Antibody Fv mutants against a putative integron gene cassette protein

The target was a bacterial putative integron gene cassette protein: MPFAPIDLDAYVELHMQANPDEDPKDLRTRLKEALTARLAGQKCDCGNPIWVVGSASAGHACFTCITLEAAPDDDYEIAGACTDDEL

The starting Fv, with heavy chain (HC) and light chain (LC) each numbered sequentially: VH: EVQLVQSGAEVKKPGSSVKVSCKASGGSFSNASYSWVRQAPGQGLEWMGGIIVGRGMANYAQKFQGRVTITADESTSTAYMELSSLRSEDTAVYYCARYPRIKNDPYVYIDSWGQGTLVTVSS VL: NFMLTQPHSVSESPGKTVTISCTRSSGNIFNSLIYWYQQRPGSAPTTVIYRYNQRPSGVPDRFSGSIDSSSNSASLTISGLKTEDEADYYCQSREASRKVRVFGGGTKLTVL

Structure prediction before any mutation:
Amino acid sequence: MPFAPIDLDAYVELHMQANPDEDPKDLRTRLKEALTARLAGQKCDCGNPIWVVGSASAGHACFTCITLEAAPDDDYEIAGACTDDEL
Amino acid sequence: EVQLVQSGAEVKKPGSSVKVSCKASGGSFSNASYSWVRQAPGQGLEWMGGIIVGRGMANYAQKFQGRVTITADESTSTAYMELSSLRSEDTAVYYCARYPRIKNDPYVYIDSWGQGTLVTVSS
Amino acid sequence: NFMLTQPHSVSESPGKTVTISCTRSSGNIFNSLIYWYQQRPGSAPTTVIYRYNQRPSGVPDRFSGSIDSSSNSASLTISGLKTEDEADYYCQSREASRKVRVFGGGTKLTVL
């Protein structure tokens, strides 16, 4: 099941709609840190690429290790991290 | 809403094994994961391990590695935990707990707990 | 591995506010998912907080959570205390990248 790509700033807006008491600057910073790590090739201890969206909140890890789900099914990933195989 | 119904209480001798079942109803089994948590009398909660059903991937706490086996049967929507080489210290209530699939939510949490299964290990 | 330390017990009067702490012994608490569970006597636990400050559907907004990096701790705050809040409360840290799942020792809340 592939990811649905989303722009980083668009994801922050979406997240803030559900979490209005959070700091959007802090979230943006953590997303950029995770994205940088992903683009530098960081992997989860299990060997899969880190999931940038989840890694901003759960520590740097892959989709399955964060969500305990077998695979993504149109879950969001930051567009800059997506590959054709993940779409 | 998902309900988790566990198998009944068991009395076991040291050195034997126990297998506890956890049947899920009212929701998807295949896209969820299940954890097993135990609680000795008067004690706190202790994570034993879990399984991601769709991948058949089980993970175990270091303390139980080699003694615990966690499996799932999708045809019956049932998760299992088997603990071998039982000792008196294994006397506890054993809970199963479910992590649901929630699309676009990286913050997974337990939405259902089983009622617990008392396993008593005595000689 | 690390430990999560909670006070053994806390008490407070109905209508008041209580805070239960959960301190991580080593490693950064922000590198993990933080949960809080309520367990009434004779019952299975239920989730009251996930992701350190989020409430599952159906949990009253008088339950809140926070995290403090300087003390490497999480807190559960219950305002407007009711007698039904009398229970054991457990924090849990789940570190996805290392597959580590640790419970705190639990806190007995008495509502006087």
């Amino acid at each position: 099941m592939p990811f649905a790509p989303i722009d980083l700033d668009a994801y922050v807006e979406l997240h803030m709609q559900a979490n209005p008491d959070e700091d959007p600057k802090d979230l943006r910073t953590r997303l950029k840190e995770a994205l940088t790590a992903r683009l530098a090739g960081q992997k989860c201890d299990c060997g899969n690429p880190i999931w940038v969206v989840g890694s901003a909140s759960a520590g740097h890890a892959c989709f399955t290790c964060i969500t305990l789900e077998a695979a993504p099914d149109d879950d969001y990933e930051i567009a800059g991290a997506c590959t054709d195989d993940e779409l | 809403e998902v309900q988790l119904v566990q198998s009944g209480a068991e009395v076991k001798k040291p050195g034997s094994s126990v297998k506890v079942s956890c049947k899920a109803s009212g929701g998807s089994f295949s896209n969820a994961s299940y954890s097993w948590v135990r609680q000795a009398p008067g004690q706190g909660l202790e994570w034993m391990g879990g399984i991601i059903v769709g991948r058949g991937m089980a993970n175990y706490a270091q303390k139980f590695q080699g003694r615990v086996t966690i499996t799932a049967d999708e045809s019956t929507s049932t998760a299992y935990m088997e603990l071998s080489s039982l000792r008196s210290e294994d006397t506890a209530v054993y809970y199963c707990a479910r992590y649901p699939r929630i699309k676009n939510d990286p913050y997974v949490y337990i939405d259902s707990w089983g009622q617990g299964t008392l396993v008593t290990v005595s000689s | 591995n690390f430990m999560l330390t909670q006070p053994h017990s806390v008490s407070e009067s109905p209508g008041k506010t209580v805070t239960i702490s959960c301190t991580r012994s080593s490693g950064n608490i922000f590198n993990s998912l933080i949960y809080w569970y309520q367990q009434r006597p004779g019952s299975a636990p239920t989730t009251v907080i996930y992701r350190y400050n989020q409430r599952p559907s159906g949990v009253p907004d008088r339950f809140s959570g926070s995290i403090d990096s300087s003390s490497n701790s999480a807190s559960l705050t219950i305002s407007g205390l009711k007698t039904e809040d009398e229970a054991d409360y457990y924090c849990q840290s789940r570190e996805a990248s290392r597959k580590v799942r640790v419970f705190g020792g639990g806190t007995k809340l008495t509502v006087l």

All structures and outcomes here were predicted by computer, and none was checked by experiment.

The first mutant, HC R55T + HC V108Y + LC L33W + LC S97Q, was predicted to be a large regression from the starting design, which served as the initial reference. HC Arg55 had hydrogen-bonded to the backbone of target Ala70, HC Val108 had rested on target Thr67 and Leu68, and LC Leu33 on target Ala58. The two new aromatic rings may have been too bulky, but the mutant could not be placed reliably.

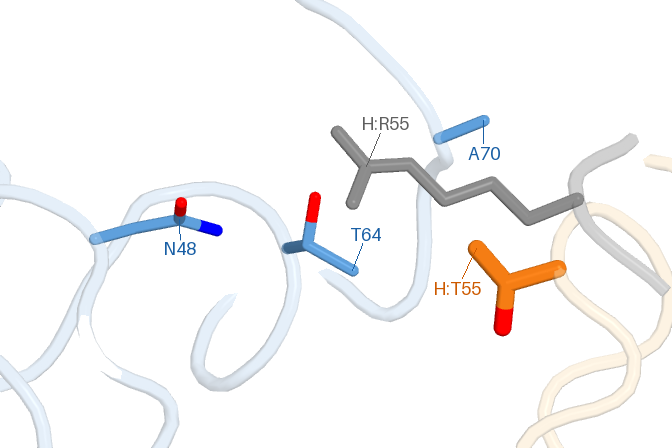
HC R55T near target Asn48, Thr64 and Ala70, with the old side chain gray, the new one orange and target residues blue. In every panel, a dashed line is a polar contact in that particular model; only those that persist from model to model count as bonds in the text.

HC I52M + LC N31S + LC R98Y + LC R101L amounted to a heavy loss for predicted binding. HC Ile52 had lain against the target loop at Leu68, Glu69 and Ala70, whereas the three LC residues had made little or no contact. With the mutant's pose uncertain, no single substitution could be blamed.

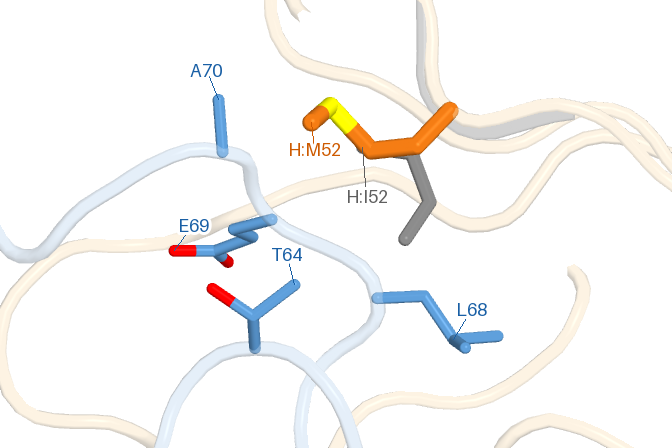
HC I52M, laid onto the reference pose, near target Thr64, Leu68, Glu69 and Ala70.

HC Y99L made the binder less sticky toward the target in the prediction. The ring of HC Tyr99, in CDR-H3, had packed against target Leu68. The smaller leucine may have covered it less well in this version of the loop, though no dependable pose showed this.

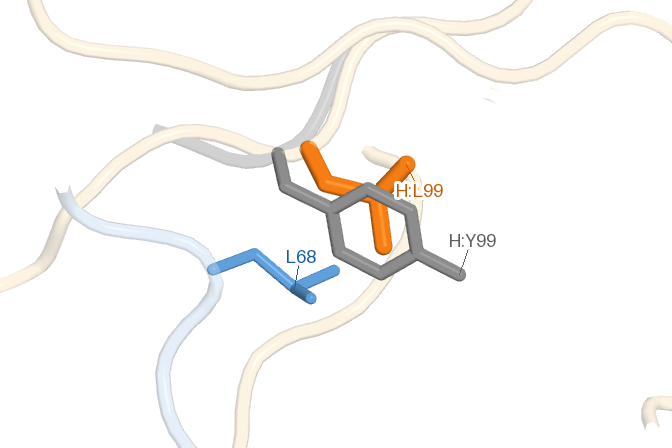
HC Y99L beside target Leu68.

The computed outcome for LC N31Y was a gain, and this mutant became the reference. The CDR-L1 asparagine had made no lasting contact, while tyrosine reached target Ala58 and Gly59, small residues that leave room for a ring to lie close. Neighbouring LC Phe30 also settled against target Arg30.

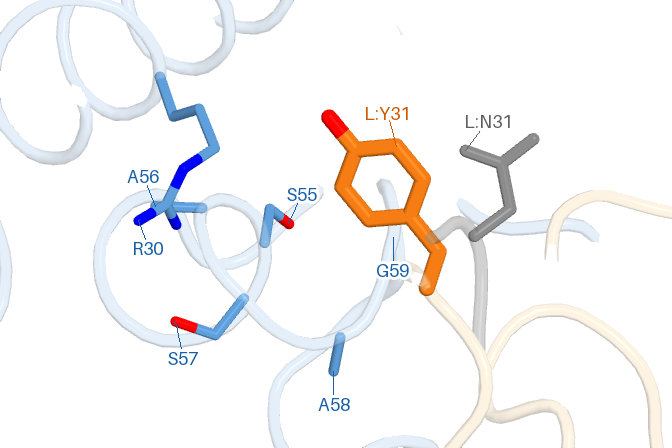
LC N31Y near target Arg30 and Ser55 to Gly59.

The HC S33V + HC N104Y + HC V108T + LC Q54M mutant was predicted to engage the target far less strongly than the reference. HC Asn104 had hydrogen-bonded to target Asp75 and Tyr76, and LC Gln54 to target Asn19. Threonine also put a hydroxyl where HC Val108 had met target Thr67 and Leu68. No trustworthy pose emerged to separate these effects.

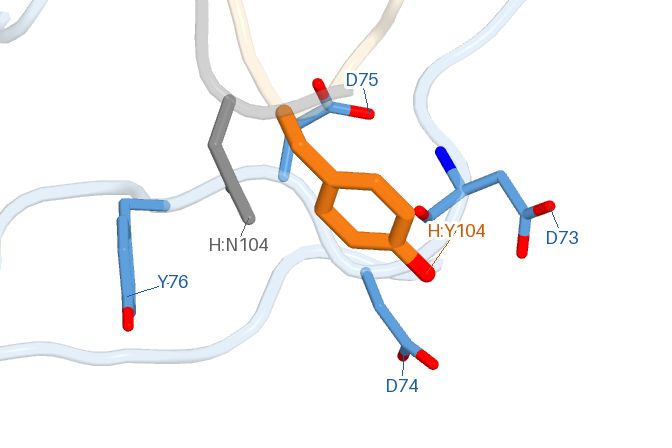
HC N104Y, laid onto the reference pose, near target Asp73 to Tyr76.

With HC V108P, the modelled binder gripped the target far better and became the reference. Proline kept valine's packing on target Thr67 and Leu68, while adjacent HC Tyr107 gained packing on target Gly54 and Ile66 and a hydrogen bond to the Gly54 backbone. HC Ile102 and Asn104 lost their hydrogen bonds to target Glu69, Asp75 and Tyr76. Proline restricts the backbone, and plausibly held CDR-H3 in a shape that seated the tyrosine well enough to outweigh those losses.

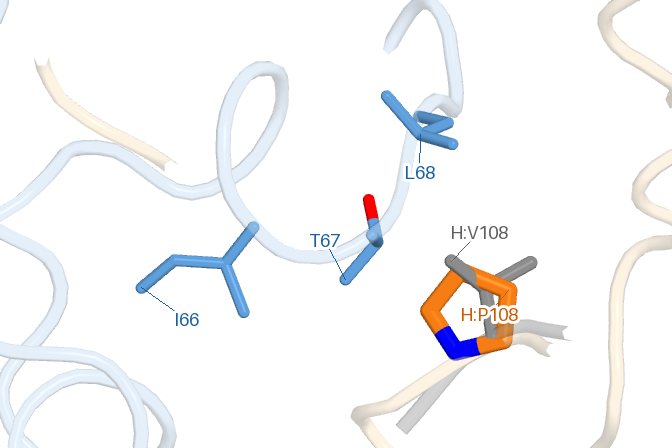
HC V108P beside target Ile66, Thr67 and Leu68.

HC Y99L + HC N104G + LC F30R + LC Y31N was a predicted improvement and was carried forward as the reference. LC Arg30 formed a salt bridge with target Asp26 and, despite their like charges, packed against target Arg30 and made a backbone hydrogen bond to it. HC Leu99 kept contact with target Leu68, HC Gly104 made no stable contact, and HC Lys103 gained a salt bridge to target Asp74. The restored LC Asn31 only grazed the patch that tyrosine had covered. Credit could not be divided, but HC Y99L had hurt on its own, so its cost was apparently context-dependent or outweighed.

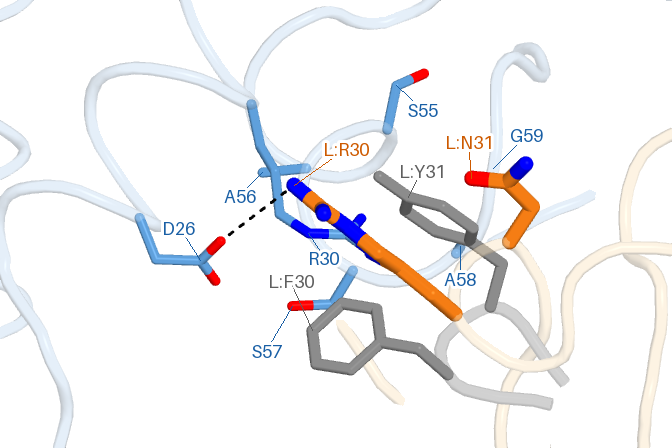
LC Y31N and LC F30R near target Asp26, Arg30 and Ser55 to Gly59.

HC Y107D + LC R30H + LC R94K + LC R101Q was a severe loss for predicted binding. Aspartate put a short, charged side chain where the HC Tyr107 ring had covered target Gly54, Ser57 and Ile66. Also replaced were LC Arg30, the partner of target Asp26, and LC Arg94, which had hydrogen-bonded to the backbone of target Cys65 and Ile66. The new contacts could not be established.

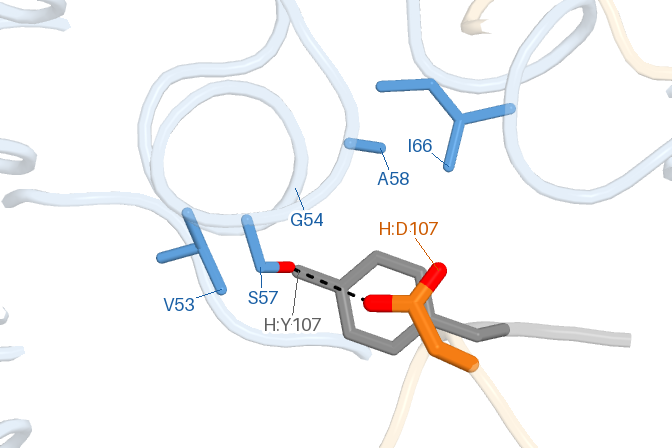
HC Y107D among target Val53, Gly54, Ser57, Ala58 and Ile66.

HC R101H + HC Y107L + HC P108F + LC R94M left the modelled binder far less sticky. HC Arg101 had formed salt bridges with target Glu69 and Asp75, which a shorter, mostly neutral histidine would struggle to keep. HC Tyr107, HC Pro108 and LC Arg94, all contacts along target Cys65 to Leu68, went at the same time, and no convincing pose remained.

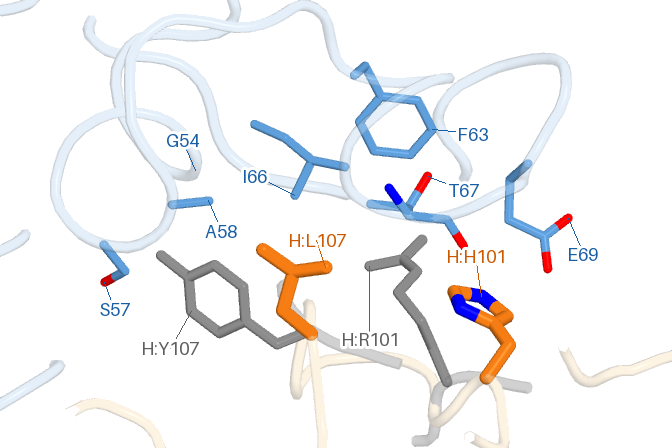
HC Y107L and HC R101H near target Gly54, Ser57, Ile66, Thr67 and Glu69.

Against the reference, the computed outcome for LC Q54E was a loss. The CDR-L2 glutamine had hydrogen-bonded to target Asn19. Glutamate, nearly the same shape, lost that bond and brought a negative charge close to target Glu22, so repulsion probably contributed. A new hydrogen bond from LC Arg51 to target Ser57 did not compensate.

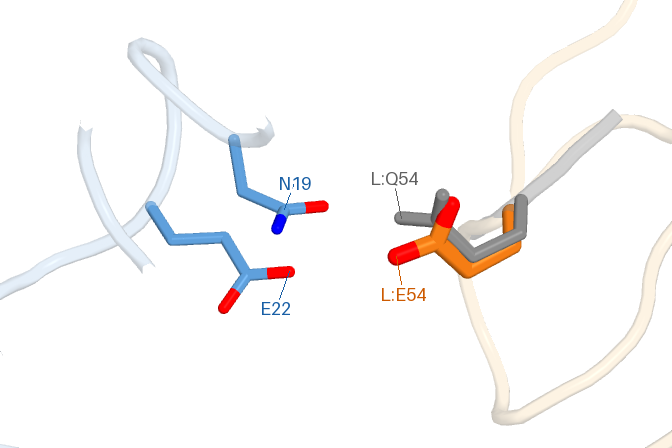
LC Q54E beside target Asn19 and Glu22.

The HC S33A + HC R55P + HC Y107F + LC R30F mutant was expected to engage the target much more weakly than the reference. HC Pro55 lost arginine's hydrogen bonds to target Thr64 and Ala70. Both phenylalanines still packed, but HC Phe107 made no hydrogen bonds to the backbone of target Gly54 and Ser57, and LC Phe30 could not pair with target Asp26. Together, these suggested that packing alone was insufficient.

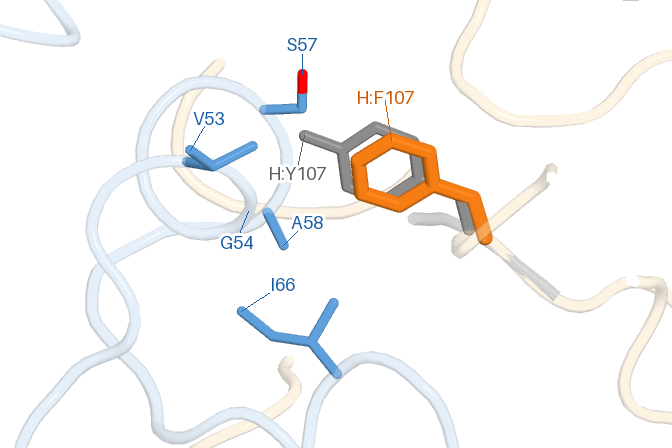
HC Y107F among target Val53, Gly54, Ser57, Ala58 and Ile66.

With LC S97E, the predicted grip was about the same, and the reference was kept. The CDR-L3 serine had hydrogen-bonded to both the side chain and backbone of target Asp45. Glutamate kept the backbone bond and packed on target Cys44 and Asp45, but its charge beside that aspartate may have cancelled any benefit.

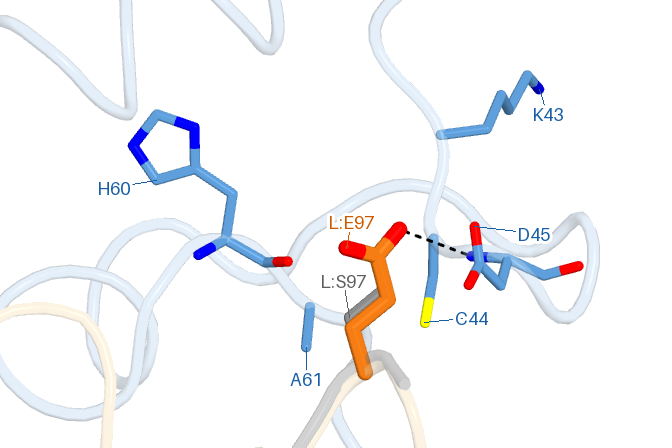
LC S97E near target Lys43, Cys44, Asp45, His60 and Ala61.

HC R55W + HC L99Y + LC R94I + LC A96F was a large computed regression from the reference. LC Ile94 no longer held the target, giving up arginine's backbone hydrogen bonds to target Cys65 and Ile66, and HC Trp55 lay on target Thr64 and Ala70 without hydrogen bonding. HC Tyr99 still met target Leu68 and LC Phe96 added contact with target Ala58, evidently too little to offset the losses.

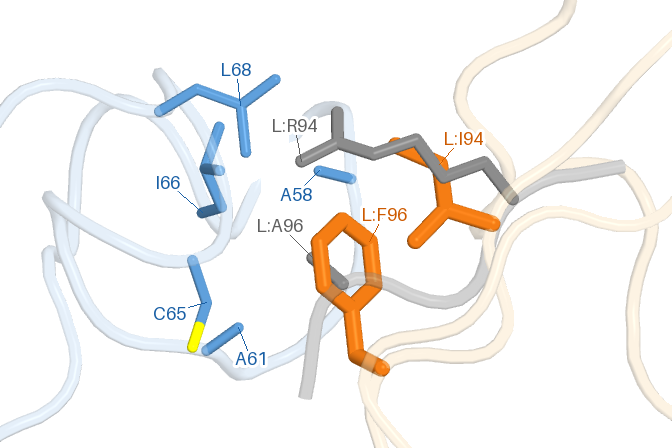
LC A96F and LC R94I near target Ala58, Ala61, Cys65, Ile66 and Leu68.

HC S33A + HC Y107F + LC L33N + LC R101W came out as a major loss for predicted binding. Without the tyrosine hydroxyl, HC Phe107 again lacked the bonds to target Gly54 and Ser57, and HC Arg55 lost its bond to target Ala70. LC Asn33 and Ser32 gained hydrogen bonds to the target backbone around Ala58, which seemingly could not replace them.

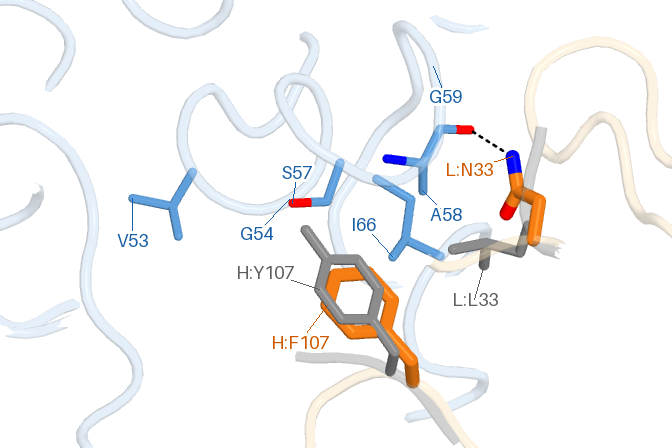
HC Y107F and LC L33N near target Gly54, Ser57, Ala58, Gly59 and Ile66.

HC R101Y rendered the binder less sticky in the prediction. Tyrosine still packed on target Glu69 and hydrogen-bonded to target Asp75, but both salt bridges were gone, as was the bond from HC Tyr107 to target Gly54. Although HC Lys103 picked up a salt bridge with target Asp73, this acidic patch appeared to prefer a positive charge at HC position 101.

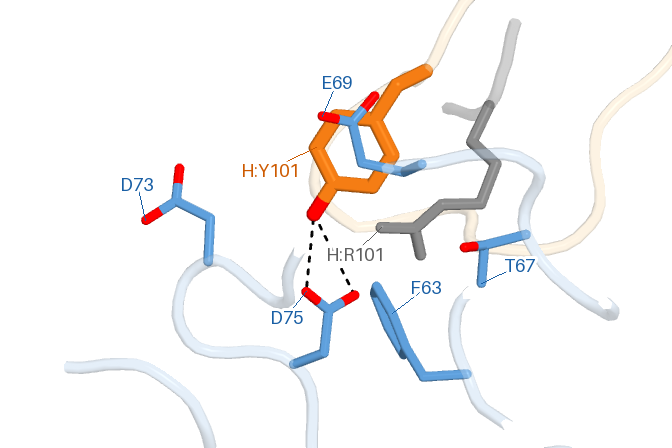
HC R101Y near target Phe63, Thr67, Glu69, Asp73 and Asp75.

The predicted outcome for HC S33A + HC P108I + LC Q54K + LC K99R was a steep loss against the reference. HC Pro108 had sat on target Thr67 and Leu68, and LC Gln54 had hydrogen-bonded to target Asn19. Given its earlier benefit, losing the proline was a plausible cause, but the mutant's placement was too uncertain to tell.

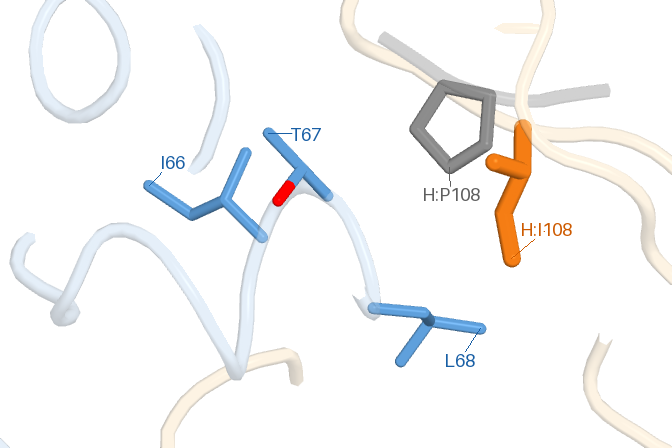
HC P108I beside target Ile66, Thr67 and Leu68.

The HC S33N + HC P106K + LC L33I + LC N53D mutant engaged the target far less strongly than the reference, as modelled. The first three positions kept their respective target partners, Leu68, Trp51 and Ala58. LC Asp53 traded a hydrogen bond to target Glu22 for a like-charge approach, echoing LC Q54E, and removing HC Pro106 may also have loosened CDR-H3.

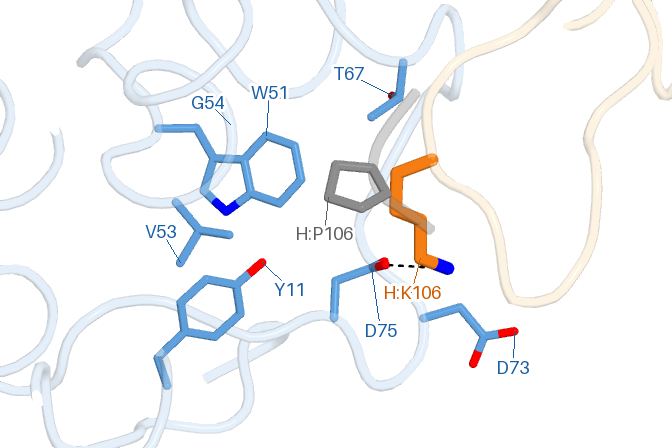
HC P106K near target Tyr11, Trp51, Val53, Asp73 and Asp75.

The best design overall carried HC Y99L + HC N104G + HC V108P + LC F30R and was predicted, with a confidently placed interface, to bind far better than the start: VH: EVQLVQSGAEVKKPGSSVKVSCKASGGSFSNASYSWVRQAPGQGLEWMGGIIVGRGMANYAQKFQGRVTITADESTSTAYMELSSLRSEDTAVYYCARLPRIKGDPYPYIDSWGQGTLVTVSS VL: NFMLTQPHSVSESPGKTVTISCTRSSGNIRNSLIYWYQQRPGSAPTTVIYRYNQRPSGVPDRFSGSIDSSSNSASLTISGLKTEDEADYYCQSREASRKVRVFGGGTKLTVL

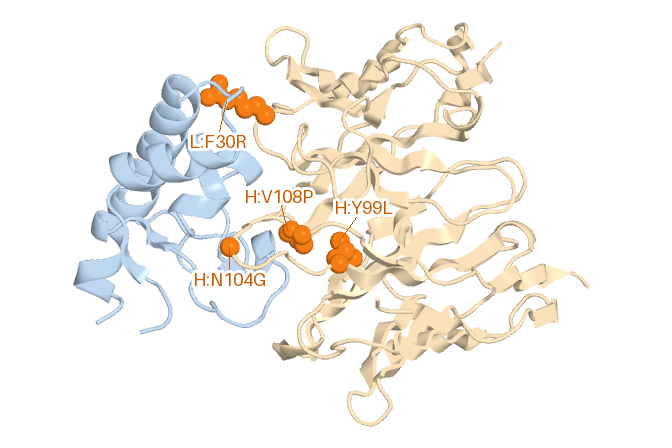
The final complex, with the target pale blue, the binder pale orange and side chains that differ from the start as orange spheres.

The predictions favored a binder that surrounded target Leu68 with HC Ser33, Ile52, Leu99 and Pro108 and LC Arg94. Proline at HC 108 gave the largest gain from a single substitution, beside a tyrosine at HC 107 that both packed and hydrogen-bonded at target Gly54 and Ser57. Single substitutions also favored arginine at HC 101, facing target Glu69 and Asp75, and a neutral amide at LC 54. Tyrosine at LC 31 helped alone, though the best design did without it. Support for arginines at HC 55, LC 30 and LC 94, supplying hydrogen bonds or a salt bridge, came only from combined mutants. The predictions disfavored acidic side chains near target Glu22 and, less separably, replacing the CDR-H3 prolines, removing the HC Tyr107 hydroxyl, or trading hydrogen-bonding arginines for hydrophobic bulk.